The site on this target, a DUF6318 domain-containing protein from Nocardioides, poses a problem of mixed chemistry. Its strands and loops expose hydrophobic side chains among acidic and polar ones, and its neighbouring helices add a cluster of aromatic and aliphatic groups. A binder has to cover the nonpolar surface without depriving the polar groups of water or a partner.

Target sequence: MRRHLAYAAALLLALTACSGDDPEPKVADPTPSASPSPSESAAPAKEEWEKKTDDGAVAFVEHWVDVFNKARSGGDTEELSRLSSPDCETCSNFMKLIDQIYGAGGSVETKGWRVAQFGEPLNSPAAESVLPISVDQAPQILRKTADSKPQRNSGGRAGFIAFIAWNSGRWQMTRLDITE

The starting design is a 94-residue minibinder: SRRFRRNARDVEFFARFLIRYLRRRGDPRGVRALRSLLRAFRRNRSRRTFRRLLRGIRAVVADIRSNSYYSNPDDSEEDYNAFFGDPDSDDDDD

Predicted structure:
Amino acid sequence: MRRHLAYAAALLLALTACSGDDPEPKVADPTPSASPSPSESAAPAKEEWEKKTDDGAVAFVEHWVDVFNKARSGGDTEELSRLSSPDCETCSNFMKLIDQIYGAGGSVETKGWRVAQFGEPLNSPAAESVLPISVDQAPQILRKTADSKPQRNSGGRAGFIAFIAWNSGRWQMTRLDITE
Amino acid sequence: SRRFRRNARDVEFFARFLIRYLRRRGDPRGVRALRSLLRAFRRNRSRRTFRRLLRGIRAVVADIRSNSYYSNPDDSEEDYNAFFGDPDSDDDDD
Repeated sequence: MRRHLAYAAALLLALTACSGDDPEPKVADPTPSASPSPSESAAPAKEEWEKKTDDGAVAFVEHWVDVFNKARSGGDTEELSRLSSPDCETCSNFMKLIDQIYGAGGSVETKGWRVAQFGEPLNSPAAESVLPISVDQAPQILRKTADSKPQRNSGGRAGFIAFIAWNSGRWQMTRLDITE
Repeated sequence: SRRFRRNARDVEFFARFLIRYLRRRGDPRGVRALRSLLRAFRRNRSRRTFRRLLRGIRAVVADIRSNSYYSNPDDSEEDYNAFFGDPDSDDDDD
């Protein structure tokens, strides 16, 4: 019963809308609807990682890794924090580790991560993209404090599933799952 | 075509990653499902088997997303190991 009523209402509205109002394009200017944009409409071109596209998602994950490497080597996690959702527990744990090391006067010496391979990005209706990645981890030299003896960790190949979301005009890392 | 072969490689890569992830999380049904789809695609590399594999991958990913407990129960230790990588010590298997 209710579904039949919904159909009938939709049909009636369509018929009524067509009958009486004919905005003739008599003037030659459906021109740019608008008074032209103000002179400041020329925004700088977006970087690839700032675009809501599959290529943009791939570029964002690479950018996130580059910023992560910078944070590890310099101790400043602010930029990485802006690229990461508060809900990303792994992101938060990485930043806490960096803050702890540098807060104690330590350091991390490494060339960092490099993404060796991306899988196919999978988009979802919730404006999320899911990307499997394989990373090469360079060796690291860790000093827990300024006076600590160095600890060397070998590099290696690691795998992750990156979950990123487009929110308020930008990508953020929302989840990073370890696969191996 | 070259495009199909490239996309097939990326999807096979994804499927292998998910199979390892599901094994690590103790999901044998998901492992079996993806292995079956991957095997079917490897036996007959067609658009039909490719789409079935991709649909299976999407279903597994959706399930992983909706089940936040798919994360491990001690994320901080796992994250520590991922941050530093595997040291050359034989006793760092924990």

Structures and effects on binding alike come from a model that predicts structure, and none has been measured in a laboratory. All edits are to the binder.

## Variant 1: F13K

In helix 1, F13 lies against target Q117, F118, G119, P132 and S134. Replacing it with lysine is predicted to impair binding, so the starting design stays. K13 only grazes target Q117, the pose shifts, and binder F17, Y21 and R58 each lose packing. A flexible, charged chain probably cannot cover this patch as a flat ring does.

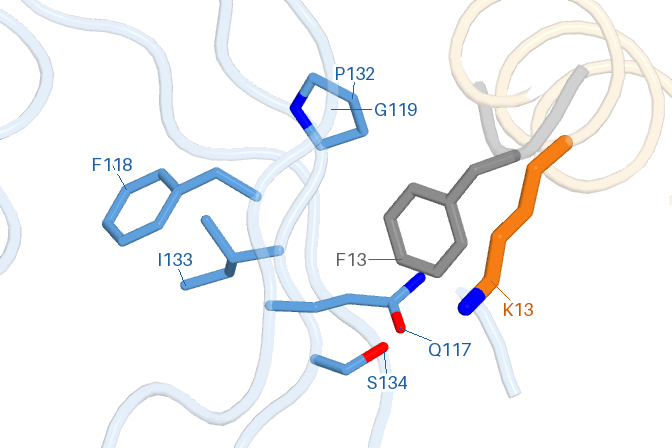
F13K beside target Q117, F118, G119 and P132, with the old side chain gray, the new one orange and target residues blue. The close-ups each come from a single predicted structure, whose polar contacts are dashed; some don't hold up in repeat predictions, and the text doesn't count them.

## Variant 2: V11A and F84L

V11 in helix 1 has no persistent target contact, while F84 in helix 4 touches target L142. The pair leaves predicted binding about unchanged and is not kept. In a shifted pose, A11 stays free, L84 meets target N153, and binder G85 forms a backbone hydrogen bond with target G155. These gains may offset the lost salt bridge from binder R20 to target E180 and the lost hydrogen bond from binder A82 to target Q137.

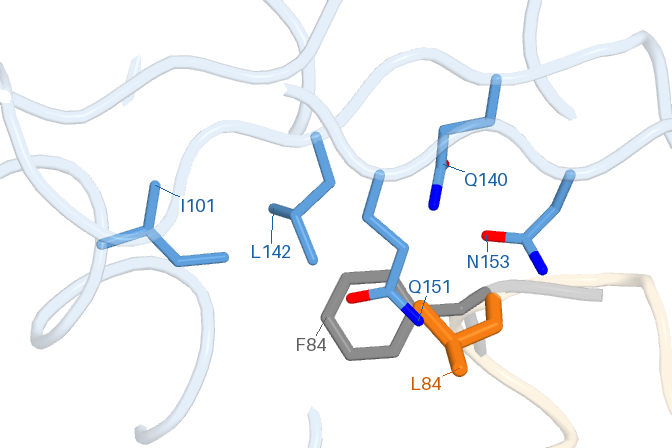
F84L near target I101, L142 and N153.

## Variant 3: R65E and S76E

R65 in helix 3 rests on target F163 and forms a salt bridge with target E128, while S76 in helix 4 brushes target N93. The variant outperforms the start in silico and becomes the best design so far. E65 retains the F163 contact and hydrogen-bonds to target S124 and the backbone of target A126. E76 forms a salt bridge with target K96, and binder L54 and I57 settle against target L122. Either new carboxylate could account for the gain, since neither is introduced alone.

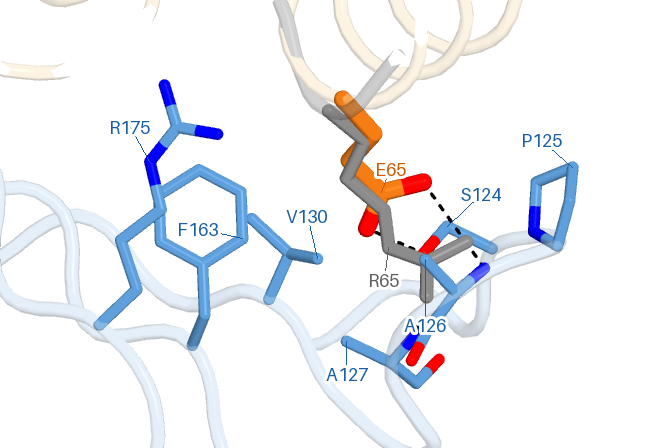
R65E with target S124, A126 and F163.

## Variant 4: Y21R and I57L

Y21 in helix 1 covers target I161, D177 and T179, with a hydrogen bond to D177. I57 in helix 3 touches target L122. Together the edits are expected to reduce affinity, and both are dropped. L57 still meets L122. R21 forms a salt bridge with target D177 and bonds to the backbone of target I178, but sits near the positive target R175. Repulsion, loss of the ring, or the lost hydrogen bonds from binder R58 to target N123 could each contribute.

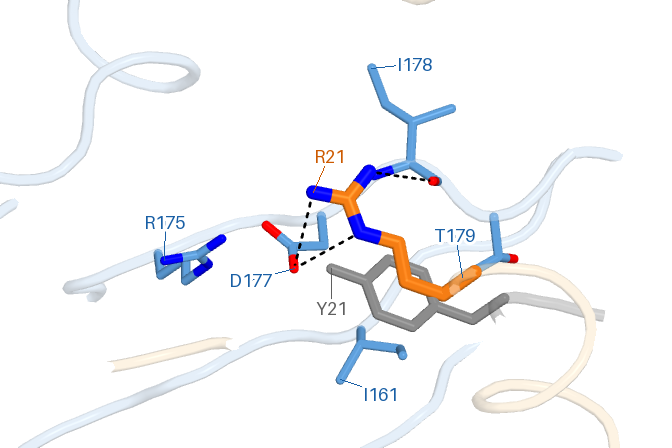
Y21R among target I161, R175, D177 and I178.

## Variant 5: F14I

F14 in helix 1 sits against target E120, L122 and P132. Isoleucine here is far inferior by the score, and F14 stays. I14 keeps L122 and P132 and trades E120 for target G119, while binder L54 and R58 come away from L122. The larger ring may help seat helices 1 and 3 together around that target leucine.

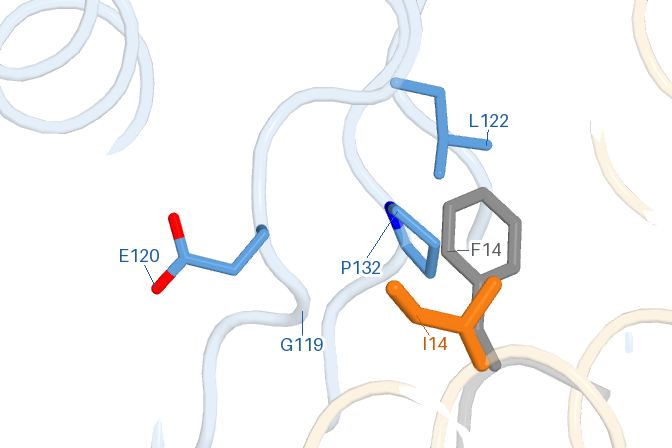
F14I near target G119, E120, L122 and P132, with the old binder laid onto the new pose.

## Variant 6: F13N

In the best design so far, F13 covers target Q117, F118, G119 and P132. Asparagine is predicted to impair binding severely and is discarded. The model cannot place this variant reliably, so its contacts are unknown. As with lysine, losing a broad nonpolar face is the likely cause.

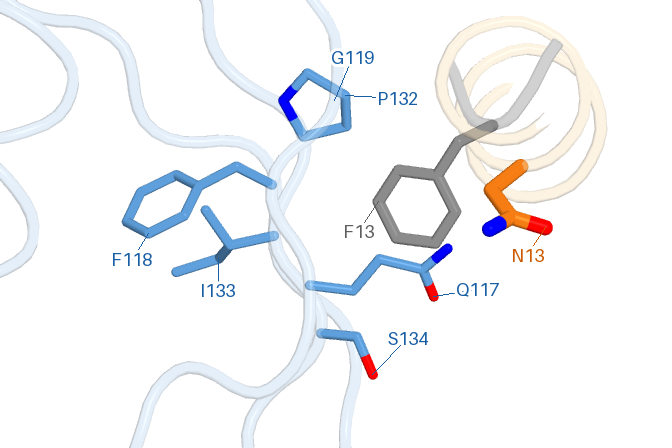
F13N with target Q117, F118, G119 and P132.

## Variant 7: V61I

V61 in helix 3 contacts V130 on a target strand. Isoleucine is expected to enhance affinity, and it joins E65 and E76 in the best design so far. I61 touches the same valine, and its extra carbon may fill the space more snugly. The contacts alone do not explain the gain, since some packing on target E120 and L122 disappears elsewhere.

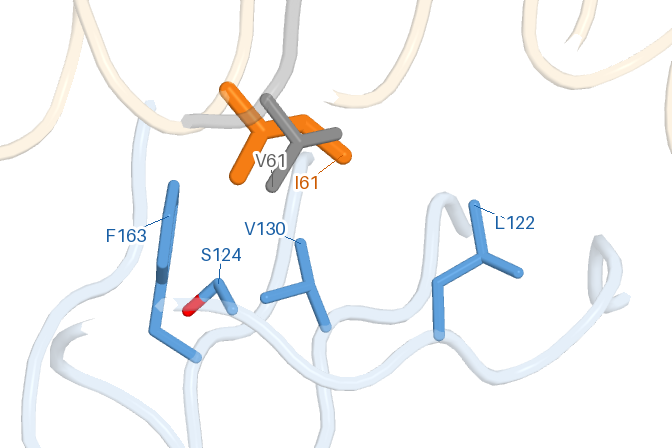
V61I beside target L122, V130 and F163.

## Variant 8: E65D

Binder E65 hydrogen-bonds to target S124 and the backbone of target A126, and leans on target A126 and F163. The shorter aspartate underperforms by a wide margin in silico and is not kept. D65 holds on to S124 and gains a salt bridge with target R175, but loses the backbone bond and the F163 contact. With the charge unchanged, glutamate's reach appears to be what matters.

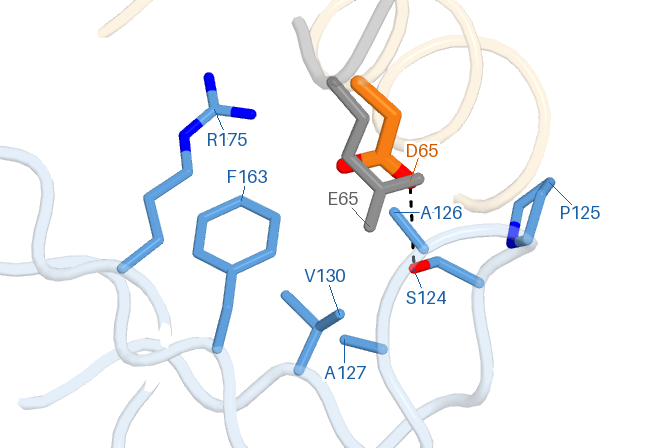
E65D with target S124, A126, F163 and R175.

## Variant 9: F13H

This edit puts a smaller, polar ring where F13 meets target Q117, F118, G119 and P132. The result is inferior by the score, so F13 remains. The pose shifts, H13 contacts only Q117, and binder F84 leaves target I101. Aromatic character alone seems insufficient without phenylalanine's size and hydrophobicity.

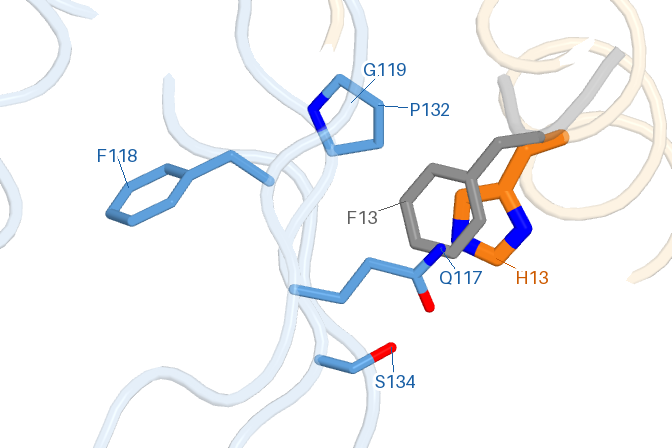
F13H beside target Q117, F118, G119 and P132.

## Variant 10: R58Q and A82G

R58 in helix 3 hydrogen-bonds to the backbone of target N123. A82 in helix 4 nestles among target F94, F160 and I178, with a backbone hydrogen bond to target Q137. The pair is expected to reduce affinity and is set aside. Q58 and G82 make only glancing contacts. The lost hydrogen bonds, the missing methyl group and glycine's tendency to loosen a helix are all plausible causes that this variant cannot separate.

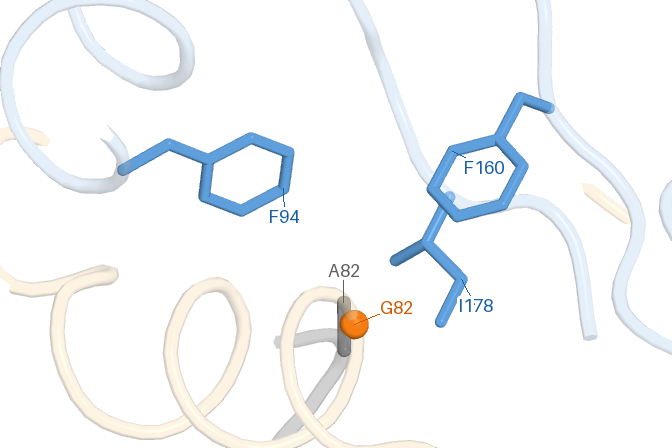
A82G among target F94, F160 and I178.

## Variant 11: E65V

Valine removes the carboxylate that links binder E65 to target S124 and A126. A large reduction in affinity is predicted, and E65 is retained. V65 merely skims target S124 and V130, while binder F13 and F14 lose part of their packing. A short nonpolar side chain cannot accept the loop's hydrogen bonds, and their loss may unsettle helix 1 as well.

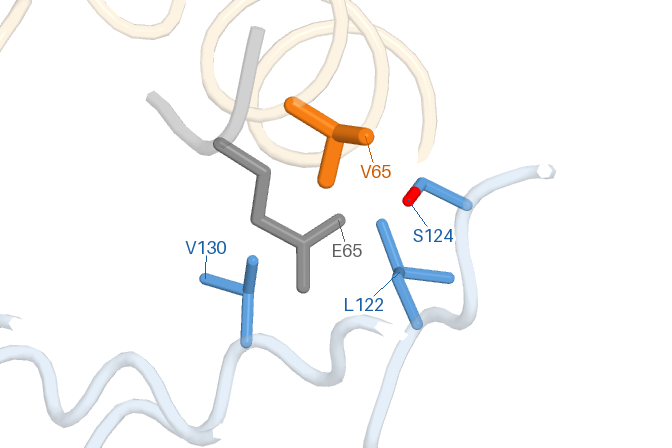
E65V near target L122, S124 and V130, with the old binder laid onto the new pose.

## Variant 12: Y21L and F83R

Binder Y21 contacts target I161, D177 and T179, while F83 in helix 4 sits among target F68, R72, F94, L97 and I98. The variant performs about as well in silico as the best design so far, which stays unchanged. The pose shifts, L21 touches D177 and T179 without a hydrogen bond, and R83 moves to target F160 and I178. New contacts, including a salt bridge from binder R25 to target D177, may compensate for the two rings.

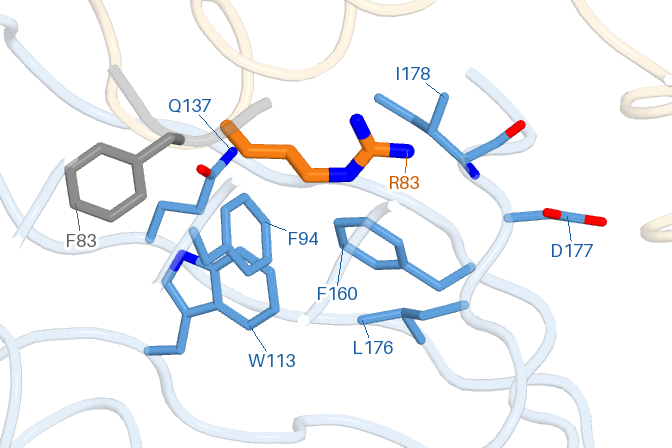
F83R with target F94, W113, F160 and I178.

## Variant 13: S66V and D88F

Neither S66 in helix 3 nor D88 in a loop makes lasting contact with the target. Expected affinity is essentially the same, and neither edit is kept. Binder D10 and V11 gain contacts around target E120, but V66 and F88 remain unengaged. Added hydrophobic surface presumably offers little without a partner.

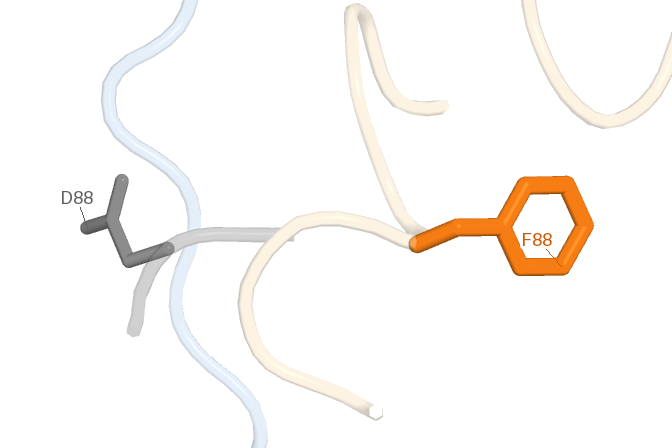
D88F, with the old binder laid onto the new pose and no target residue close enough to draw.

## Variant 14: S71A

S71 lies in a binder loop with no regular target partner. Alanine is about equal by the score and is not adopted. A71 just brushes target E89, probably too lightly to matter.

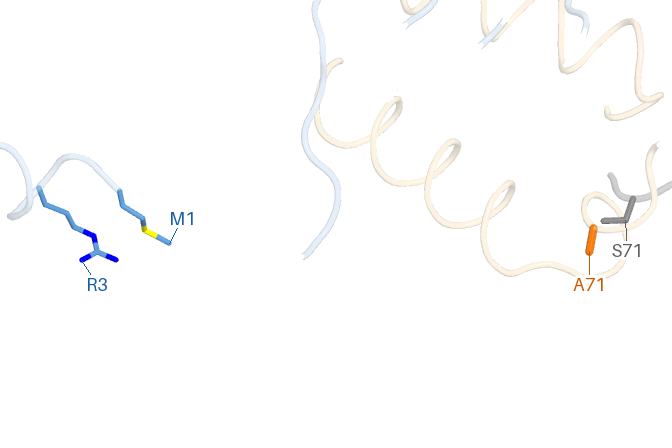
S71A with target M1 and R3.

## Variant 15: E65D and F84Y

Binder E65 bonds to the target loop at S124 and A126, and binder F84 rests on target I101 and L142. The combination is predicted to impair binding greatly and is dropped. Y84 keeps L142 and makes a backbone hydrogen bond to target Q140. D65 touches target F163 this time but again lacks the bond to the A126 backbone. Because E65D alone fares similarly, that missing bond is the likeliest cause, and the effect of F84Y stays unclear.

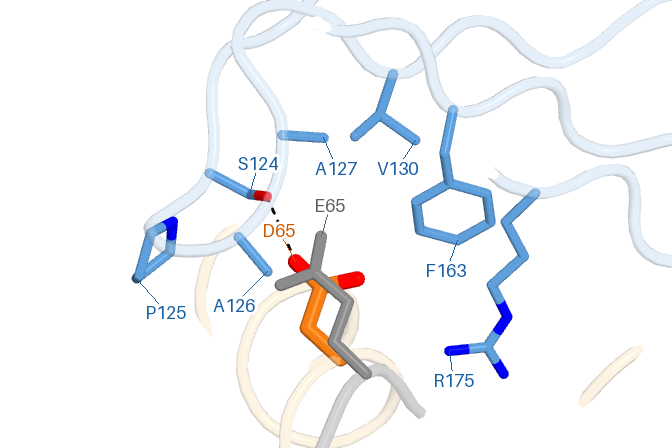
E65D beside target S124, A126 and F163.

## Variant 16: F17L

F17 in helix 1 spans target P132, I133, S134, G159 and T179. Leucine is superior by the score and is carried forward. L17 touches only P132 and I133, but binder D10 gains packing on target G119 and a backbone-to-backbone hydrogen bond with target E120, which binder V11 also meets. The smaller side chain may let helix 1 sit more comfortably. The same gains appear in variant 13 without benefit, however, so they are not a full explanation.

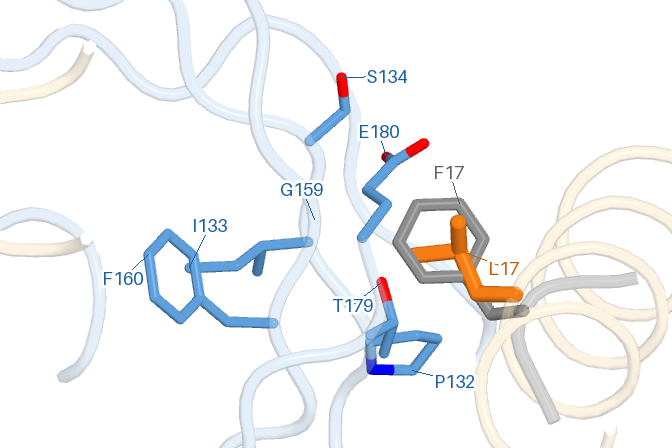
F17L among target P132, I133, S134, G159 and T179.

## Variant 17: D79Q

D79 in helix 4 touches and hydrogen-bonds to target T90 and N93. Glutamine has no appreciable effect on predicted binding, so D79 stays. Q79 keeps only N93, and binder A82 loses contact with target F94. The bond to T90 appears dispensable.

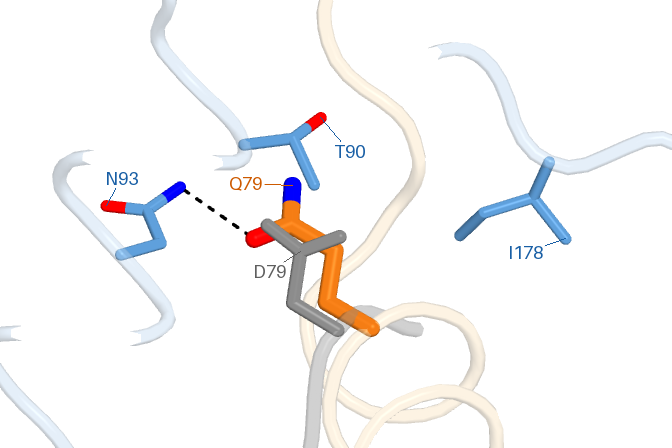
D79Q near target T90, N93 and I178, with the old binder laid onto the new pose.

## The resulting design

The best design overall is variant 16, which carries F17L, V61I, R65E and S76E. It far outperforms the start in silico, and its interface is predicted with confidence.

Final sequence: SRRFRRNARDVEFFARLLIRYLRRRGDPRGVRALRSLLRAFRRNRSRRTFRRLLRGIRAVIADIESNSYYSNPDDEEEDYNAFFGDPDSDDDDD

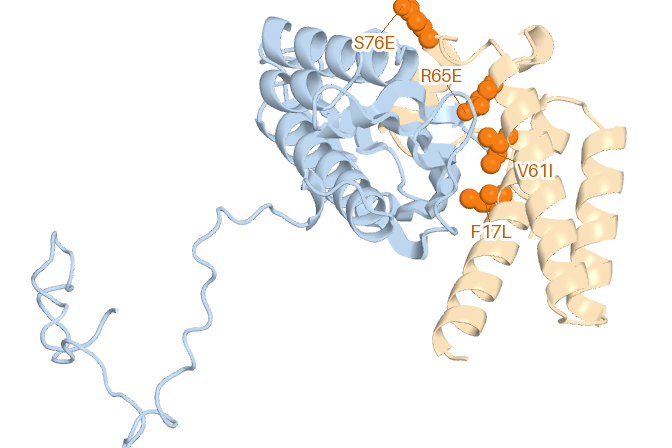
The whole final complex, with the target pale blue, the binder pale orange and the side chains that differ from the start as orange spheres.

## What this target wants

In binder helix 1, the predictions favor phenylalanine at positions 13 and 14, covering the target surface around F118, L122 and P132. Bigger is not always better, since leucine is preferred to phenylalanine at binder position 17. In helix 3 they favor isoleucine at 61, against target V130, and glutamate at 65, long enough to bond with both target S124 and the backbone of target A126.

Other positions are less certain. Binder E76 arrives together with E65, and its salt bridge to target K96 is absent from the final interface. Binder Y21, R58 and A82 seem worth keeping, although they are only edited in pairs. Binder F83 and F84 cover hydrophobic surface on and beside the target helices, yet each can be replaced in a paired edit with little predicted change.

The predictions disfavor polar or charged side chains at binder position 13, isoleucine at 14, and short side chains at 65, even one that keeps the negative charge. They give no reason to add hydrophobic groups at binder positions 66, 71 and 88, which hardly reach the target.